# Nanobody variants against the penicillinase repressor

The target was the penicillinase repressor from Bacillota: MNKTENITDSEIIVMKVIWKKERCTAAKIIAEVSKNSDWHFRTIKTLLRNLVKKEVVGYDIDEHDSRIYHYFPLISEEDYLRQERENFTDLYYDGNVGAVVAGFLKDTKLSKYELQDLKRILNNCLGGEKSKNE

The starting nanobody, numbered sequentially along the chain like the target, was: EVQLVESGGGLVQPGRSLTLSCAASGFTVSSAVMGWYRQAPGKQRELVAAIGSLGANYADSVKGRFTISRDNAKNSIYLQMNSLRPEDTALYYCARFLGGPDGDGKTYWGQGTQVTVSS

This is the structural model for those sequences.
Amino acid sequence: MNKTENITDSEIIVMKVIWKKERCTAAKIIAEVSKNSDWHFRTIKTLLRNLVKKEVVGYDIDEHDSRIYHYFPLISEEDYLRQERENFTDLYYDGNVGAVVAGFLKDTKLSKYELQDLKRILNNCLGGEKSKNE
Amino acid sequence: EVQLVESGGGLVQPGRSLTLSCAASGFTVSSAVMGWYRQAPGKQRELVAAIGSLGANYADSVKGRFTISRDNAKNSIYLQMNSLRPEDTALYYCARFLGGPDGDGKTYWGQGTQVTVSS
């Protein structure tokens, strides 16, 4: 099974920085994560190491300083989130996507704009509605 | 030993397509983390696309236009490049990544294949 090994809640915080920066050093990752956390830099480095072991992050070595690694994602944020949605849907809703959507809508107060946007999205999903205008 | 041989580069007009190939020997591509890099004259080498066991990821500048893939039977990876632009002109390298931060630090590079996009 080529499923992503479980990325922990702490690891996802680090991973989001890597997705945003696309290619960055440990120093940049630490600086960015530290904006919203009290974690010691060693904790951040451990989380980064775990992401590399899980093959969701790769790296190459700086041309001028072999102690500097440049990290990059090996799975896109879009693909990761899709896998997570599928896992959640399968585990808790027996694969019933409609039930998942209904559940979110029951608990969420949507604005008029948000409802209009959802109608547009749903119409696009209903069989590839053919646009006369492109 | 470990060898990576790129091919498929050339001169093409803007808007056209090109497929790069990287034939690997000395290891199995299906179990490896691999990628394509490019380097234009006077610029730093940049990652274009990477593929691992879990999926692929792309630089923003090529998303939607380039696709990395693997052919395990031919022990090769490919870069399909569509809608080519002059700024895609570069020497393209295939690479295999080894280890994590605690690994041996060895990265295997091919010799590169030149892609030139010019009218």
């Amino acid at each position: 099974m080529n499923k992503t090994e479980n990325i922990t809640d702490s690891e996802i915080i680090v991973m989001k920085v890597i997705w945003k920066k696309e290619r960055c050093t440990a120093a940049k990752i630490i600086a960015e994560v530290s904006k919203n956390s009290d974690w010691h830099f060693r904790t951040i480095k451990t989380l980064l190491r775990n992401l590399v072991k899980k093959e969701v992050v790769g790296y190459d070595i700086d041309e001028h300083d072999s102690r500097i690694y440049h990290y990059f994602p090996l799975i896109s944020e879009e693909d990761y989130l899709r896998q997570e949605r599928e896992n959640f849907t399968d585990l808790y809703y027996d694969g019933n996507v409609g039930a998942v959507v209904a559940g979110f809508l029951k608990d969420t107060k949507l604005s008029k704009y948000e409802l209009q946007d959802l109608k547009r999205i749903l119409n696009n999903c209903l069989g590839g509605e053919k646009s006369k205008n492109e | 030993e470990v060898q990576l041989v790129e091919s498929g580069g050339g001169l093409v007009q803007p808007g056209r397509s090109l497929t790069l190939s990287c034939a690997a020997s000395g290891f199995t591509v299906s179990s490896a983390v691999m990628g394509w890099y490019r380097q234009a004259p006077g610029k730093q080498r940049e990652l274009v696309a990477a593929i691992g066991s879990l999926g692929a990821n792309y630089a923003d500048s090529v998303k939607g236009r380039f696709t990395i893939s693997r052919d395990n039977a031919k022990n090769s990876i490919y870069l399909q490049m569509n809608s080519l632009r002059p700024e895609d002109t570069a020497l393209y390298y295939c690479a295999r990544f080894l280890g994590g931060p605690d690994g041996d630090g060895k990265t295997y590079w091919g010799q590169g294949t030149q892609v030139t996009v010019s009218s």

All structures and outcomes here were predicted by computation, and none was checked at the bench.

## 1. S53→G

As far as binding the target went, S53→G in the nanobody's CDR2 was predicted to be detrimental. The mutation removed a hydroxyl and loosened the backbone, but neither this variant nor the starting design could be placed reliably on the target, so no contact explained the loss. The start remained the running best.

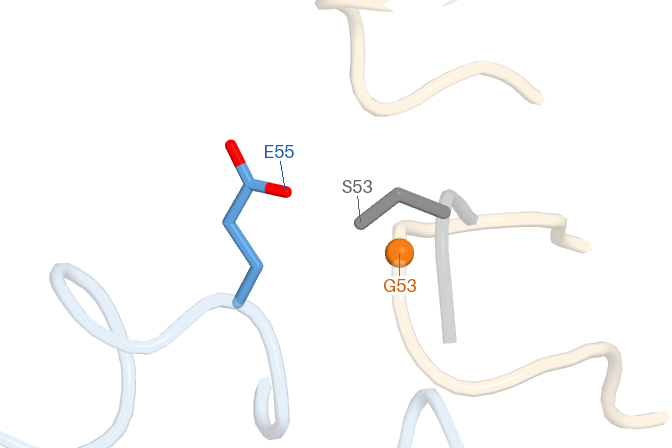
S53→G is shown with target E55, with the old side chain in gray, the new residue in orange and the target in blue. The close-ups each come from a single predicted structure, whose polar contacts are dashed; the text follows the consensus of the predictions, so the two can differ.

## 2. D102→L

The D102→L variant was expected to bind less strongly than the start. A CDR3 carboxylate gave way to a hydrophobic side chain, but the binding geometry was too uncertain to say what either faced. D102 stayed.

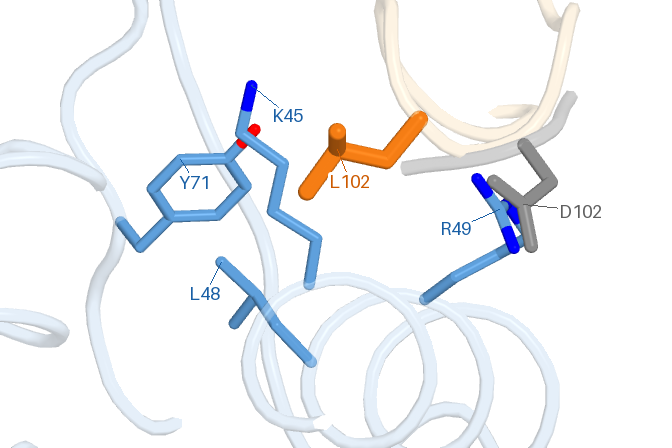
D102→L is shown with target K45, L48, R49 and Y71, with the old binder laid onto the new pose.

## 3. N57→D

Incorporating N57→D reduced the predicted affinity. Aspartate kept the shape of this CDR2 asparagine while adding a negative charge. Without a trustworthy complex, the loss could not be traced to any target residue, and the mutation was dropped.

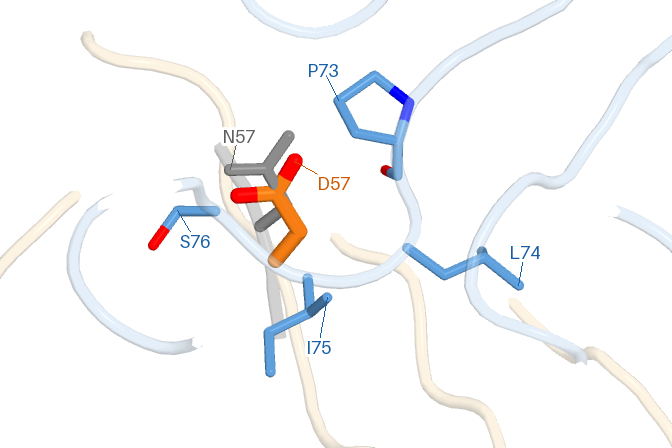
N57→D is shown with target P73, L74, I75 and S76.

## 4. N57→Q

Compared with the running best, the binder carrying N57→Q showed a loss of computed affinity. Glutamine held the same amide one methylene farther out, and the nanobody still had no settled position. This too was set aside.

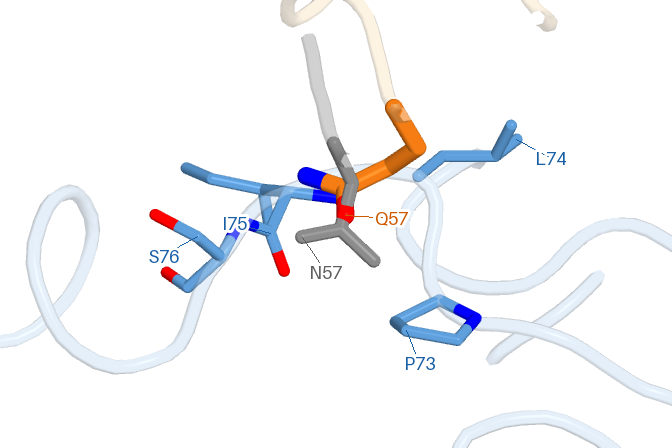
N57→Q appears alongside target residues P73 to S76.

## 5. N57→L

Were N57→L adopted, the target was predicted to be held more weakly. Leucine offered similar bulk without side-chain hydrogen bonding, but its partners, if any, were unresolved. The nanobody kept N57.

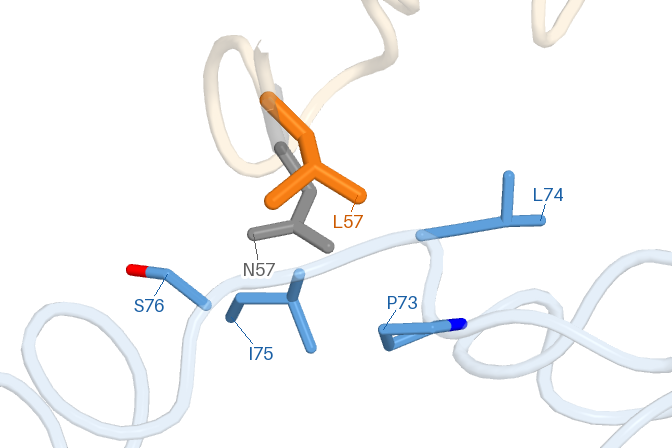
N57→L is drawn with target P73, L74, I75 and S76.

## 6. V33→K, A50→F, L54→N and L98→M

With V33→K, A50→F, L54→N and L98→M together, modelled binding weakened. The variant put a charge in CDR1, a ring and an amide in CDR2, and a more flexible side chain in CDR3. With no dependable structure and several changes at once, none could be singled out, and all were discarded.

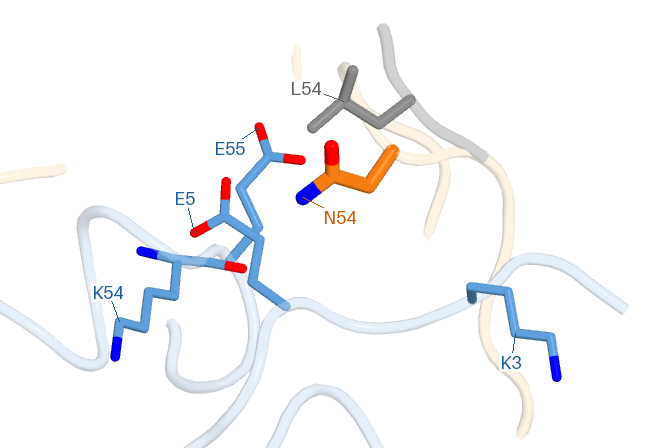
L54→N is shown with target K3, E5, K54 and E55, with the old binder superposed on the new pose.

## 7. L54→G, F97→M, G100→V and P101→M

For binding the target, the combination of L54→G, F97→M, G100→V and P101→M was computed to be detrimental. Adding glycine to CDR2 while taking glycine and proline from CDR3 may have altered both loops' conformations, although the uncertain docking could not confirm that. The start was retained.

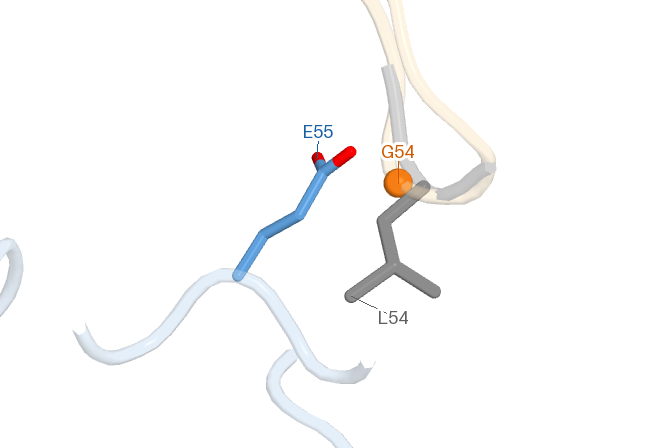
L54→G is shown with target E55, with the old binder overlaid on the new pose.

## 8. A50→M

The A50→M variant was predicted to bind less strongly. A methyl group at the beginning of CDR2 became a long thioether, and no interface was defined well enough to show whether it had room. The alanine was kept.

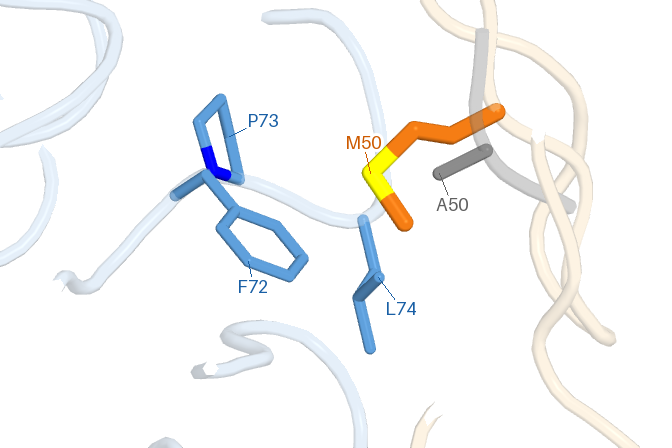
A50→M appears with target F72, P73 and L74.

## 9. V33→L, L54→T, A56→M and N57→L

Incorporating V33→L, L54→T, A56→M and N57→L lowered the expected affinity, and the set was not carried forward. N57→L had already been unfavorable alone and may have contributed here. The other CDR1 and CDR2 mutations could not be judged from this poorly determined complex.

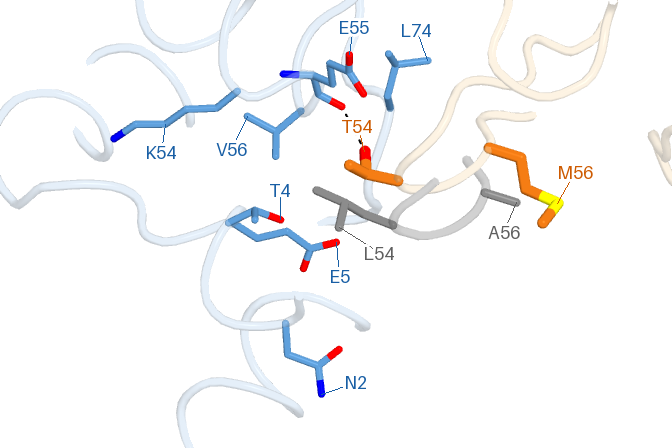
L54→T and A56→M are shown with target N2, T4, E5, K54, E55, V56 and L74.

## 10. L54→T

Relative to the running best, the binder carrying L54→T showed essentially no change in predicted affinity. Its placement remained ambiguous, but tolerance of a smaller, polar residue suggested that this CDR2 leucine contributed little in the starting design. With nothing gained, L54 stayed.

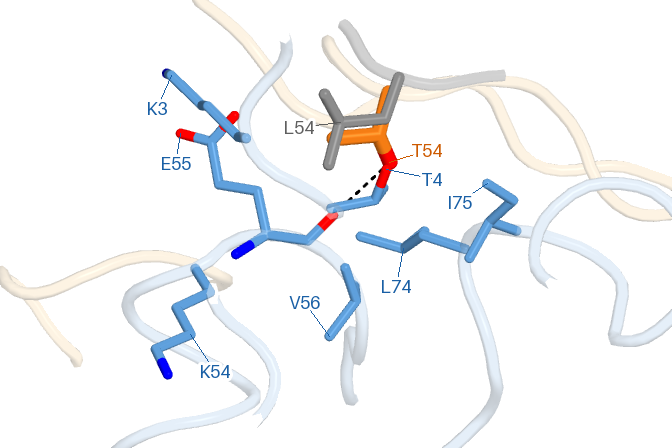
L54→T is drawn with target K3, T4, K54, E55, V56, L74 and I75.

## 11. F97→R

Had F97→R been adopted, the target would have been held more weakly, according to the prediction. A CDR3 aromatic ring became a long, positively charged side chain, again with no reliable contacts to interpret. The start was still the running best.

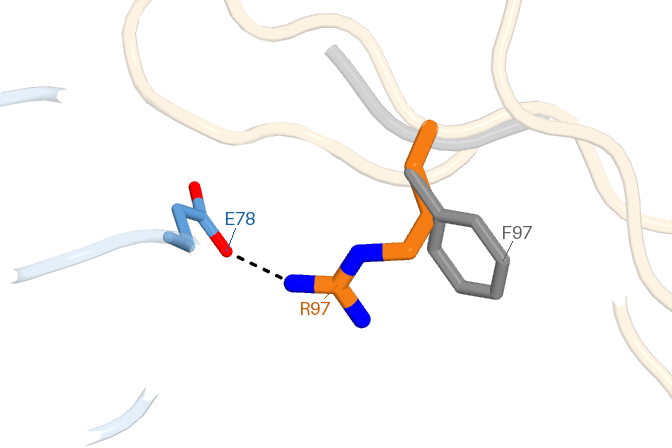
F97→R is shown with target E78, with the old binder laid onto the new pose.

## 12. F97→L

With F97→L, predicted binding improved greatly. Where the phenylalanine design had no well-defined orientation, this one settled onto the target, with L97 of CDR3 resting against target F72, a strand residue.

Leucine preserved the hydrophobic character of the position in a smaller, branched side chain. A reasonable inference was that the space beside target F72 suited a compact nonpolar group, with phenylalanine too bulky and arginine both too long and too polar. This variant became the running best.

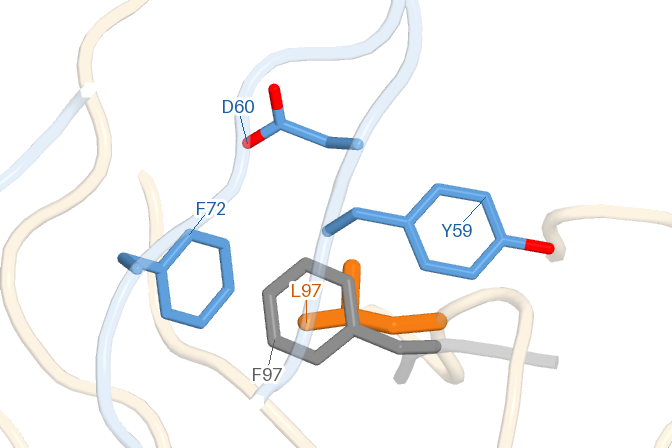
F97→L is shown with target Y59, D60 and F72.

## 13. P101→Y

As far as modelled binding went, P101→Y was neutral. Neither the proline nor the tyrosine made a persistent contact with the target, which probably explained why so different a side chain mattered so little at this CDR3 position. The proline was retained.

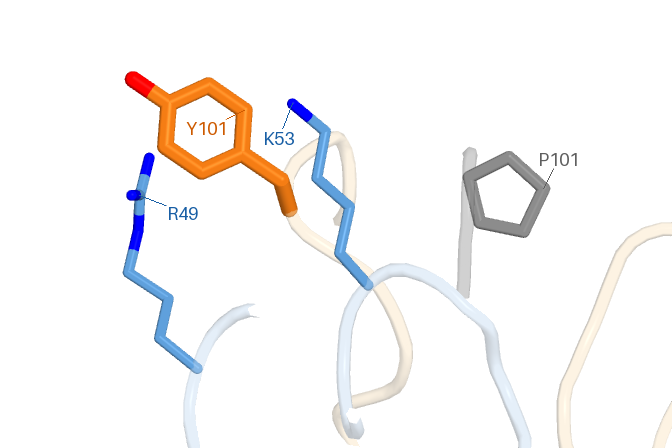
P101→Y is shown with target R49 and K53, with the old binder superposed on the new pose.

## 14. N57→Y

The N57→Y variant was predicted to bind more strongly. The CDR2 asparagine had touched only target P73, whereas tyrosine kept that contact and also reached target E22 and F72. Nearby, the nanobody's G55 gained a main-chain hydrogen bond to the backbone of target L74.

Aromatic rings sit well against proline and phenylalanine, and the broader contact may have steadied CDR2 enough for the backbones to pair. Aspartate, glutamine and leucine all lacked such a ring, though they had been tried before F97→L and were not strictly comparable. N57→Y joined F97→L in the running best.

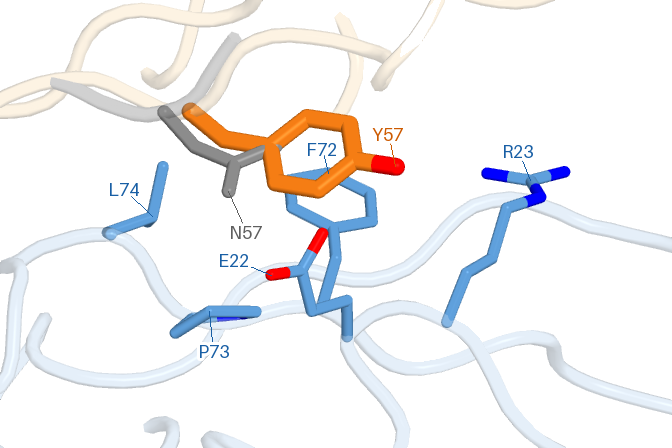
N57→Y is shown with target E22, R23, F72, P73 and L74.

## 15. S53→W, L54→N, A56→M and L98→V

Incorporating S53→W, L54→N, A56→M and L98→V sharply reduced the computed affinity. In CDR2, S53 had hydrogen-bonded to target E55, while tryptophan lay against target K3 instead. The nanobody's L54 had made hydrophobic contact with target V56 and I75. Asparagine traded this for packing and hydrogen bonding with target T4, plus hydrogen bonds to the backbone of target K54 and E55.

The nanobody's A56 had only grazed target P73 and L74, and M56 formed a backbone hydrogen bond with L74. In CDR3, V98 met target Y59 just as the leucine had.

The new hydrogen bonds were evidently not enough, perhaps because polar groups must shed water to form them. Losing the serine's bond or accommodating tryptophan could also have been costly, but no mutation was isolated. The running best was unchanged.

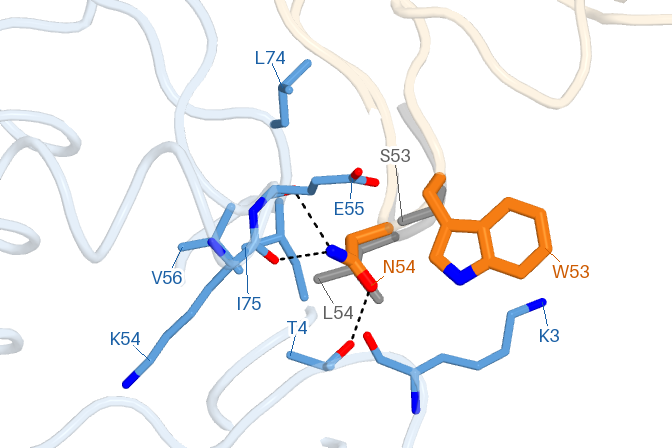
L54→N and S53→W are drawn with target K3, T4, K54, E55, V56, L74 and I75.

## 16. S53→R, L54→Y, L98→P and G105→D

In comparison to the running best, the binder carrying S53→R, L54→Y, L98→P and G105→D showed a gain in predicted affinity. In CDR2, R53 lay along target E55 and replaced the serine's hydrogen bond with a salt bridge. Y54 kept the leucine's contact with target I75, gave up target V56, and spread over target N2, K3, T4 and E55.

In CDR3, P98 preserved the contact with target Y59 and added target I61, possibly stiffening the loop as well. D105 just brushed target I61, where glycine had made no lasting contact.

Charge pairing and wider packing were both plausible sources of the gain, but the credit belonged to the set. All four mutations were carried into the running best.

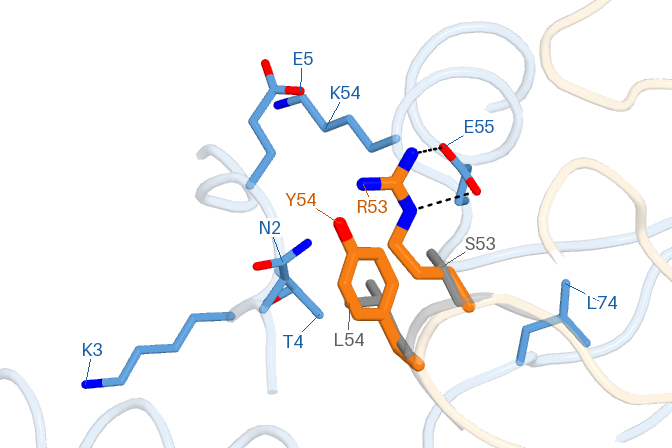
L54→Y and S53→R are shown with target N2, K3, T4, E5, K54, E55 and L74.

## 17. L97→Y

Were L97→Y adopted, the target was expected to be held far more weakly. Like leucine, the CDR3 tyrosine contacted target F72, but the interface shifted elsewhere. The nanobody's Y57 lost target E22 and its P98 lost target I61, while its Y54 picked up target V56.

The larger ring seemed to have nudged the nanobody out of its close fit. That reading agreed with the poor showing of phenylalanine and arginine at the same position, and L97 was kept.

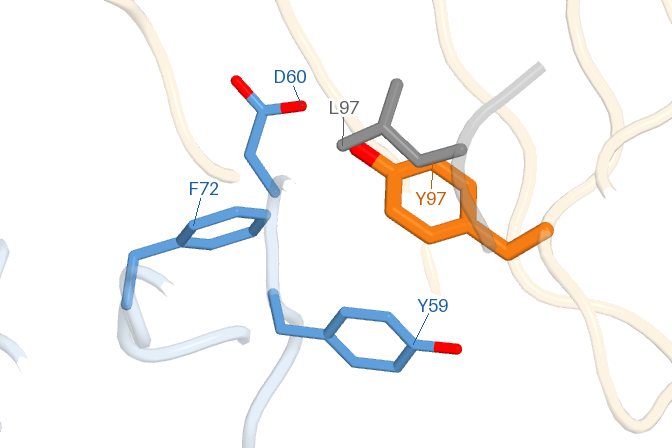
L97→Y appears with target Y59, D60 and F72.

## 18. Y54→L

With Y54→L, modelled binding held about steady. The restored CDR2 leucine still touched target N2, T4 and E55, but lacked the tyrosine's contacts with target K3 and I75.

Those contacts apparently added little, in keeping with the earlier tolerance of threonine here. The gain in variant 16 therefore probably came from one or more of S53→R, L98→P and G105→D. The running best kept Y54.

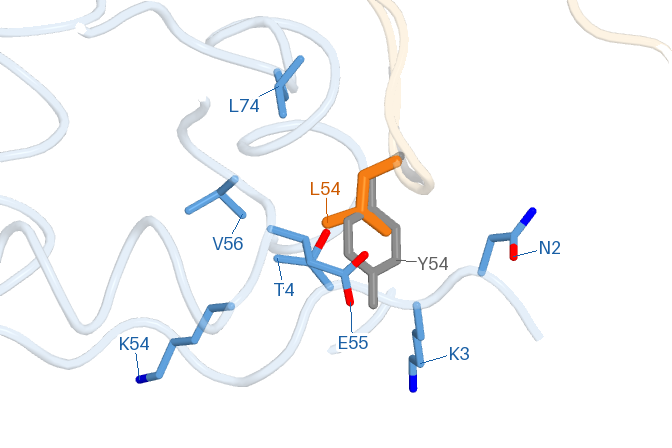
Y54→L is shown with target N2, K3, T4, K54, E55, V56 and L74.

## The best design and what the target favored

Variant 16 was the best overall and was predicted to bind far better than the start, with a well-defined interface. It carried S53→R, L54→Y, N57→Y, F97→L, L98→P and G105→D.

Its sequence was: EVQLVESGGGLVQPGRSLTLSCAASGFTVSSAVMGWYRQAPGKQRELVAAIGRYGAYYADSVKGRFTISRDNAKNSIYLQMNSLRPEDTALYYCARLPGGPDGDDKTYWGQGTQVTVSS

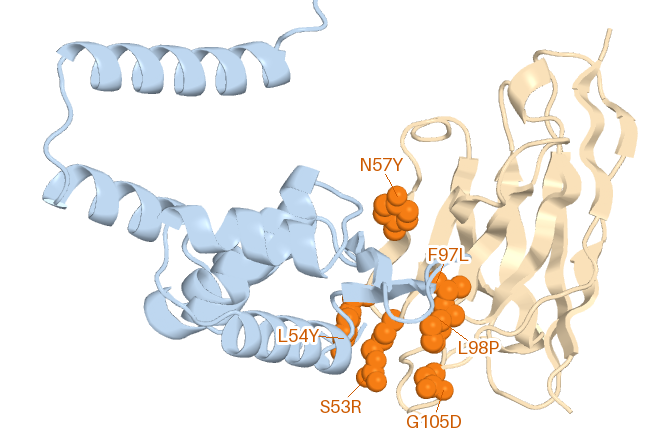
The whole final complex is shown with the target in pale blue, the nanobody in pale orange and the side chains that differ from the start as orange spheres.

The predictions favored a binder built around target F72, which was contacted by the nanobody's L47, A50, Y57 and L97. The clearest preferences were for a compact aliphatic side chain at binder position 97 and for tyrosine at 57, whose ring also covered target E22, R23 and P73. Next to this patch, target L74 paired its backbone with the nanobody's G55 and rested against its V33.

Farther out, the predictions favored a combination that placed arginine at binder position 53 against target E55 and proline at 98 against target Y59 and I61, though neither was tested alone. Binder positions 54 and 101 appeared permissive, even though both touched target E55 in the final complex.

The framework also took part, but was never varied. The nanobody's Y37 and Q44 hydrogen-bonded to target D60 and H64, respectively, and its R45 and K63 formed salt bridges with target E63 and E22. Its own D60 lay close to target E22, a possible repulsion left untested.

Above all, the predictions argued against an aromatic ring or arginine at binder position 97. On the less certain evidence of the starting background, they also disfavored glycine at 53, methionine at 50, leucine at 102, and aspartate, glutamine or leucine at 57. Extra hydrogen bonds or peripheral contacts did not guarantee a gain, and what the predictions rewarded most clearly was a close, uncrowded fit around target F72.